# Substitutions at a Minibinder Interface on a 4'-Phosphopantetheinyl Transferase Superfamily Protein

A helical tryptophan, with a phenylalanine and a tyrosine just before it in the sequence, is the most distinctive feature of the site examined here. It belongs to a 4'-phosphopantetheinyl transferase superfamily protein from Shimazuella, and the binder is a minibinder of 84 residues. Structures and binding outcomes alike are computed; none is measured by experiment.

Target sequence: MQTLLSPYHVDLWLYSIHPHEHNLSELFSILSQAEQEKAKKFHFASDRKKYVISHGIMRRLLASYIGCEPLKIHYQVNEYGKPSMSTAQTPIHFNLTHSDNLAGLAIASSPVGVDIEKIKPLDDYLSMTKHFLSPKESLIFQSLAQQEQQLTFYRAWTRKEAYIKAIGMGLSYPVEQVTIGLQEKAELLEDQANPANISKWSLFSFEYEGYIGAITIPKNSQYEIKIIK

Starting design: SLEILIELLESINEGEKKKKKGKKIKKKDFKKYAKILEYVAITNAEDKMYQFLLKKLIKKLKKNGISKKDKKKLDKILKKINNI

The tryptophan is the target's Trp157, and its neighbours are Phe153 and Tyr154. In the starting model, Met49 and Phe52 on the binder's third helix pack against Trp157. Lys48, on the same helix, pairs with the target's Asp115 and Glu117. The first helix lies along target residues Asp124 to His131, and the loop before the third helix meets Phe42, Asp47 and His98. Each candidate below is compared with the working design, the best found up to that point.

## 1. E10W + A45W + D47N

Glu10, on the first helix, forms a salt bridge with the target's Lys130. In the loop, Ala45 packs on Phe42 and Asp47 hydrogen-bonds with Tyr125. What the E10W + A45W + D47N variant does to predicted binding, relative to the working design, is reduce it. The modelled pose shifts: Trp10 only grazes Asp123, Trp45 reaches Tyr51 and His55 as well as Phe42, and Asn47 moves to Glu161. Loss of the charge pair with Lys130 probably contributes, though the three substitutions cannot be separated. The working design stands.

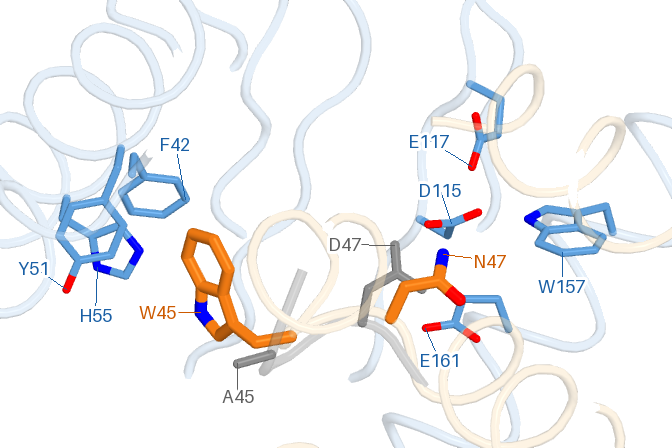
Close-up of A45W and D47N, the old binder laid onto the new pose, with old side chains gray, new ones orange and target residues, including Phe42, Tyr51, His55 and Glu161, blue. These views use one predicted model apiece and draw its polar contacts as dashes; a bond that most other predictions lack is treated as absent in the text.

## 2. E3Y + L9W + F52Q

Glu3 lies near the target's Asp124, a like charge, and Leu9 packs on His131. Phe52 is buried more deeply, against Met128, His131, Phe132, Trp157, Leu171 and Val175. With E3Y + L9W + F52Q, the predicted affinity of the binder for the target falls, and by a wide margin. The model settles on no reliable pose, so the new contacts cannot be read. A polar glutamine probably suits Phe52's hydrophobic surroundings poorly, but its share of the loss is unknown. The candidate is dropped.

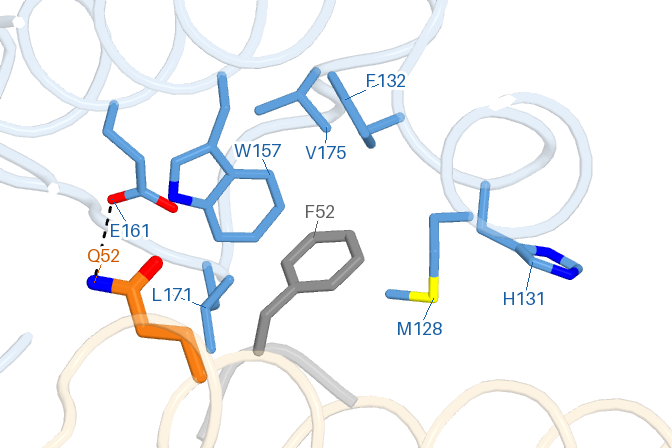
Close-up of F52Q, with target residues including Met128, Phe132, Trp157, Leu171 and Val175.

## 3. E10D + I42Q + T43F

Glu10 again starts from its salt bridge with Lys130. On the second helix, Ile42 packs on the target's His43, while Thr43 has only slight contact with Phe44. Judged against the working design, the E10D + I42Q + T43F variant's predicted hold on the target is neither firmer nor looser. Asp10 keeps the salt bridge and adds a hydrogen bond with His131, Gln42 stays on His43, and Phe43 packs on His43 and Phe44. The retained negative charge may explain why the shorter Asp10 is tolerated. The working design is unchanged.

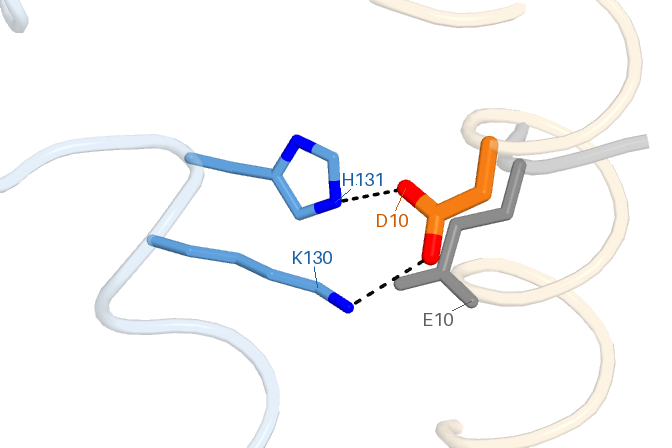
Close-up of E10D, with target residues Lys130 and His131.

## 4. K55Y + I84P

Lys55, on the third helix, packs on the target's Leu171. Ile84, at the binder's C-terminal end, has marginal contact with Pro83 and Lys165. What the K55Y + I84P variant does to predicted binding, relative to the working design, is improve it. Tyr55 stays on Leu171 and gains both packing and a hydrogen bond with Ser172, whereas Pro84 has no lasting contact. Tyrosine's ring and hydroxyl suit this pair of neighbours, which makes Tyr55 the likelier contributor, though the two changes are not tested apart. Both carry forward into the working design.

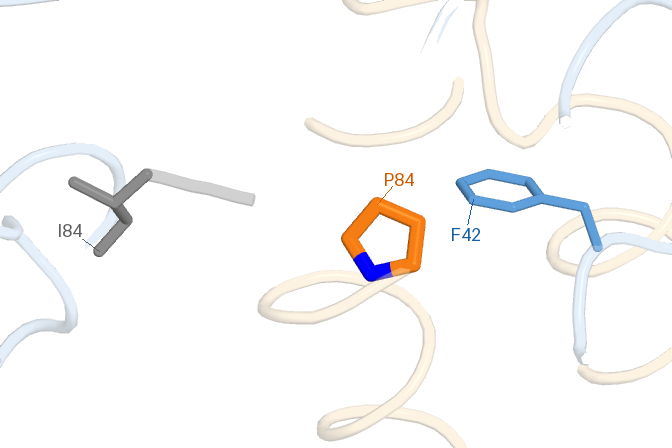
Close-up of I84P, the old binder laid onto the new pose, with target residue Phe42.

## 5. D47I + M49H

Asp47 hydrogen-bonds with the target's Tyr125. Met49 packs on Tyr125, Met128, Phe153, Tyr154 and Trp157. With D47I + M49H, the predicted affinity of the binder for the target falls steeply. Ile47 makes no stable contact, and His49 loses Tyr125 and Tyr154 while touching Leu122. Leu2 also comes away from Asp124 and Tyr125. Isoleucine cannot replace the side-chain hydrogen bond of Asp47, which may be part of the cause. The working design remains as it was.

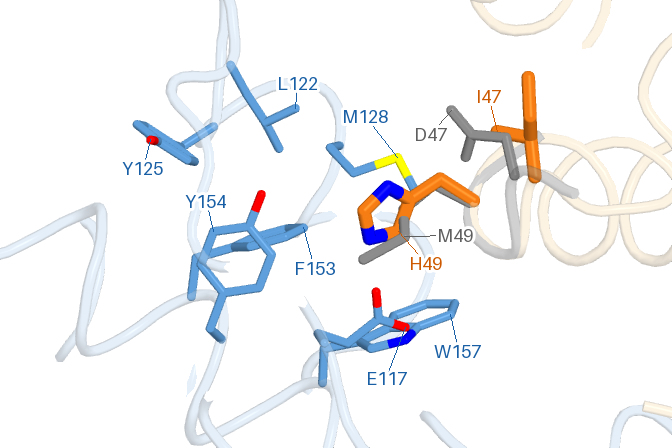
Close-up of D47I and M49H, with target residues including Leu122, Tyr125, Phe153, Tyr154 and Trp157.

## 6. L2I + M49P

Leu2, near the start of the first helix, packs on the target's Asp124 and Tyr125. Met49 has the broad aromatic contact just described. Judged against the working design, the L2I + M49P variant's predicted hold on the target is about as firm. Ile2 keeps only Asp124, and Pro49 keeps Tyr125, Met128 and Trp157 but gives up Phe153 and Tyr154. The binder's Tyr50 now hydrogen-bonds with Asp124 and packs on Tyr125, which may offset those losses. Neither substitution is adopted.

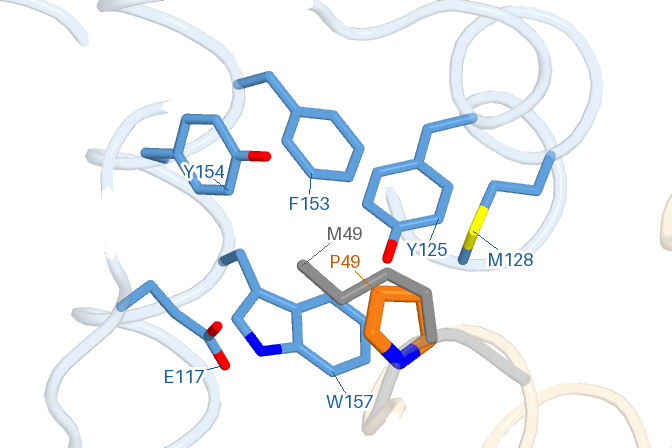
Close-up of M49P, with target residues including Tyr125, Met128, Phe153, Tyr154 and Trp157.

## 7. L2F + Y55I

Leu2 packs on Asp124 and Tyr125 of the target, and Tyr55 packs on Leu171 and Ser172 while hydrogen-bonding with Ser172. What the L2F + Y55I variant does to predicted binding, relative to the working design, is essentially nothing. Phe2 adds Met128 to its contacts. Ile55 keeps Leu171 but loses Ser172, to whose backbone the binder's Lys59 now hydrogen-bonds. The larger Phe2 and the new Lys59 bond may compensate for the lost tyrosine contacts. The working design keeps Leu2 and Tyr55.

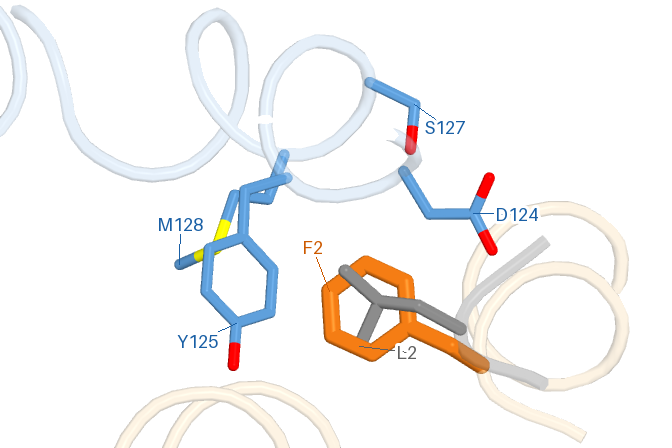
Close-up of L2F, with target residues Asp124, Tyr125, Ser127 and Met128.

## 8. N13K + A45D + F52L

Asn13 has marginal contact with the target's His131, Ala45 packs on Phe42, and Phe52 fills its hydrophobic pocket. With N13K + A45D + F52L, the predicted affinity of the binder for the target falls. Lys13 finds no stable partner. Asp45 stays on Phe42 but sits near the like charge of the target's Asp47. Leu52 keeps Met128, His131, Phe132 and Trp157 but no longer reaches Leu171 or Val175. Leucine's smaller size plausibly accounts for that shortfall, though not necessarily for the whole result. The candidate is set aside.

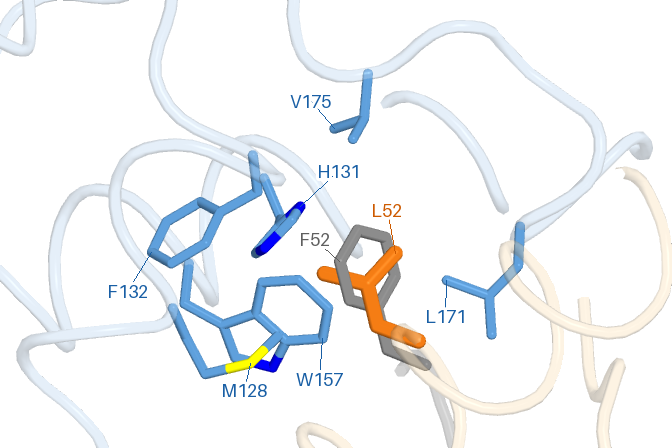
Close-up of F52L, with target residues including Met128, Phe132, Trp157, Leu171 and Val175.

## 9. E3P + L53I + P84F

Glu3 barely meets the target's Asp124, Leu53 packs on Met128 and His131, and Pro84 touches nothing consistently. Judged against the working design, the E3P + L53I + P84F variant's predicted hold on the target is firmer. Pro3 packs on Asp124 and Ile53 keeps both of its partners. Phe84 packs on Tyr80, Gly81, Lys82, Pro83, Lys165, Gly168, Met169 and Gly170. A large aromatic side chain offers far more contact surface than proline, the most visible reason for the gain, but credit remains shared. All three substitutions enter the working design.

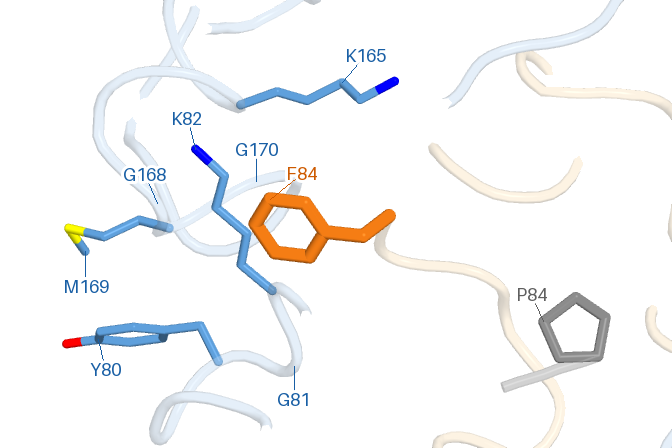
Close-up of P84F, the old binder laid onto the new pose, with target residues including Tyr80, Lys82, Lys165, Met169 and Gly170.

## 10. I42K + A45G + K48S

Ile42 packs on the target's His43 and Ala45 on Phe42. Lys48 forms salt bridges with Asp115 and Glu117, and hydrogen bonds with Thr97 and the backbone of His98 and Ile116. What the I42K + A45G + K48S variant does to predicted binding, relative to the working design, is weaken it. Lys42 only brushes His43 and Gly45 loses Phe42. Ser48 retains hydrogen bonds with Glu117 and Trp157, but being uncharged it cannot form the salt bridges, a plausible part of the loss. The working design stands.

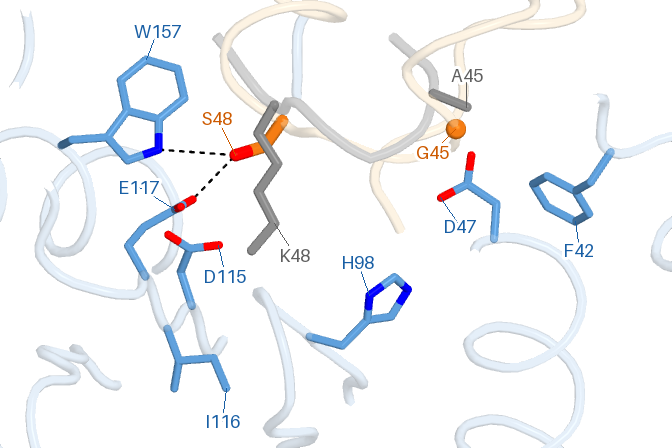
Close-up of A45G and K48S, with target residues including Phe42, Asp115, Ile116, Glu117 and Trp157.

## 11. A41E + K48S + M49Q

Ala41 has no stable target contact. Lys48 holds the acidic pair, and Met49 now packs on the target's Glu117 as well as Tyr125, Met128, Phe153, Tyr154 and Trp157. With A41E + K48S + M49Q, the predicted affinity of the binder for the target drops sharply. Glu41 still touches nothing, Ser48 keeps one hydrogen bond, with Glu117, and Gln49 keeps only Met128 and Trp157. The pose moves, and Leu2 and Pro3 lose their contacts. Removing the lysine's charge beside two acids is again a reasonable partial explanation. Nothing is carried forward.

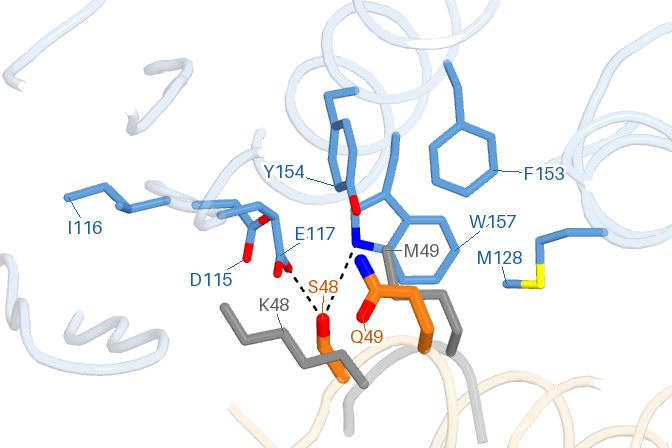
Close-up of K48S and M49Q, with target residues including Asp115, Glu117, Met128, Phe153 and Trp157.

## 12. P3N + I53E

Pro3 packs on the target's Asp124, and Ile53 on Met128 and His131. Judged against the working design, the P3N + I53E variant's predicted hold on the target is much looser. Neither Asn3 nor Glu53 makes a stable contact, the pose shifts, and Leu2 loses Asp124 and Tyr125. A charged glutamate is a poor substitute for isoleucine against Met128, which may explain part of the damage. The working design is retained.

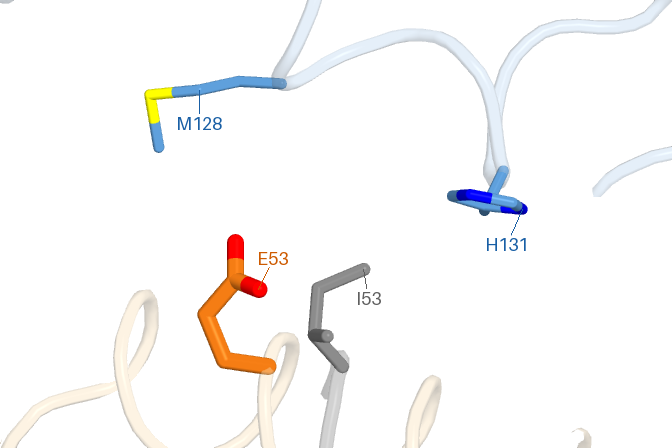
Close-up of I53E, with target residues Met128 and His131.

## 13. E10D + M49Q

Glu10 has a salt bridge with Lys130 and a hydrogen bond with His131, while Met49 covers the target's aromatic cluster. What the E10D + M49Q variant does to predicted binding, relative to the working design, is next to nothing. Asp10 keeps both polar interactions. Gln49 loses Glu117 and Tyr154 but still packs on Tyr125, Met128, Phe153 and Trp157, and hydrogen-bonds with Tyr125. That new bond may balance the lost packing. The working design is not replaced.

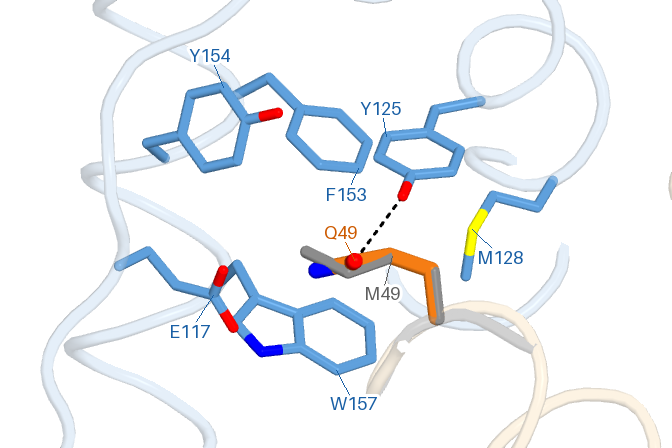
Close-up of M49Q in the E10D + M49Q candidate, with target residues including Tyr125, Met128, Phe153, Tyr154 and Trp157.

## 14. P3N + I53H + F84E

Pro3 packs on Asp124, Ile53 on Met128 and His131, and Phe84 on the broad surface from Tyr80 to Pro83 and from Gly168 to Gly170, along with Lys165. With P3N + I53H + F84E, the predicted affinity of the binder for the target falls. Asn3 hydrogen-bonds with Ser127, and His53 keeps Met128 and hydrogen-bonds with His131. Glu84 forms a salt bridge with Lys165 but lies near the like charge of Asp115 and gives up most of the phenylalanine's packing. That lost surface probably matters, although the substitutions are not separated. The working design persists.

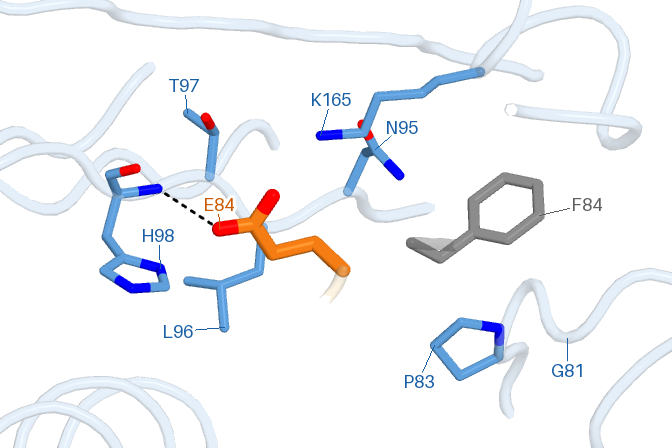
Close-up of F84E, with target residues including Gly81, Pro83, Thr97, His98 and Lys165.

## 15. M49Q + N82T

Met49 packs on the aromatic cluster and Glu117, and Asn82, in the C-terminal loop, has faint contact with the target's Lys38 and Leu171. Judged against the working design, the M49Q + N82T variant's predicted hold on the target is neither firmer nor looser. Gln49 again hydrogen-bonds with Tyr125 and keeps Phe153 and Trp157, while Thr82 has only light contact with Leu171. Exchanging some packing for a polar bond again seems roughly neutral. The working design does not change.

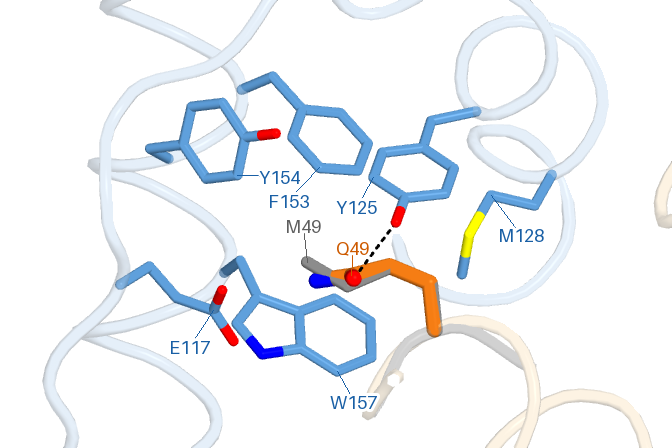
Close-up of M49Q in the M49Q + N82T candidate, with target residues including Glu117, Tyr125, Phe153, Tyr154 and Trp157.

## 16. F52G + K56T + N82R

Phe52 occupies its pocket, Lys56 forms a salt bridge with the target's Glu176, and Asn82 lies lightly against Lys38 and Leu171. What the F52G + K56T + N82R variant does to predicted binding, relative to the working design, is reduce it severely. Gly52 only skims Trp157 and Leu171, Thr56 has no salt bridge, and Arg82 sits near the like charge of Lys38. Glycine has no side chain with which to fill the pocket, a likely but unisolated contributor. The candidate is rejected.

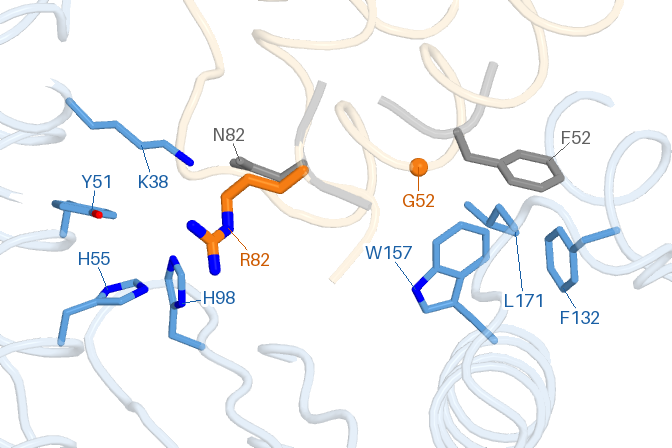
Close-up of F52G and N82R, with target residues including Lys38, Phe132, Trp157 and Leu171.

## The final design

The best design overall is the one reached with E3P + L53I + P84F, which also retains K55Y. It is predicted to bind far better than the starting design.

Final design: SLPILIELLESINEGEKKKKKGKKIKKKDFKKYAKILEYVAITNAEDKMYQFILYKLIKKLKKNGISKKDKKKLDKILKKINNF

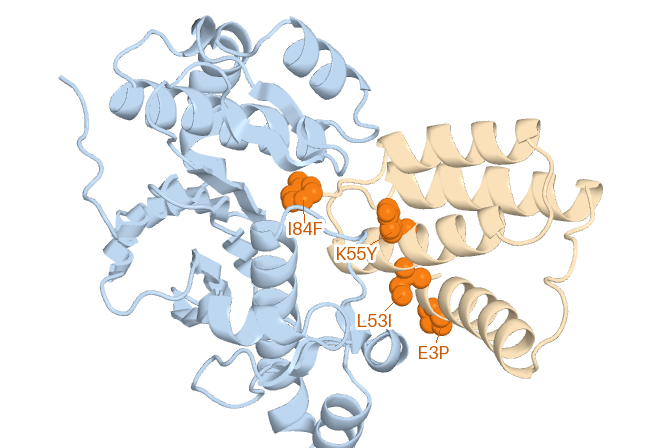
The whole final complex, with the target pale blue, the binder pale orange and the side chains that differ from the start shown as orange spheres.

## What this target asks of a binder

The predictions favor a large aromatic side chain at position 52, set among Met128, Phe132, Trp157, Leu171 and Val175. Leucine, glutamine and glycine there all occur in weaker candidates, though always beside other changes. Position 84 appears to want another aromatic, facing Tyr80 to Pro83 and Gly168 to Gly170; glutamate accompanies a loss. Position 53 favors leucine or isoleucine against Met128 and His131, and glutamate or histidine appears only in losing combinations.

Charge matters at two places. Lysine at position 48 answers Asp115 and Glu117, and both candidates with serine there decline. An acid at position 10 answers Lys130, with aspartate and glutamate apparently interchangeable.

Other positions are more forgiving. Position 49 accepts glutamine beside the aromatic cluster, and even proline in one neutral combination; histidine appears only in a steep loss shared with D47I. Position 2 accepts leucine, isoleucine or phenylalanine. Tyrosine at position 55 arrives with an improvement, yet isoleucine is tolerated alongside L2F.

The predictions advise against emptying the pocket around Trp157, removing the lysine that faces the acidic pair, or placing acids near Asp47 or Asp115. Alanine at position 45 and aspartate at position 47 are best kept, more tentatively, since every replacement tried there comes in a losing combination.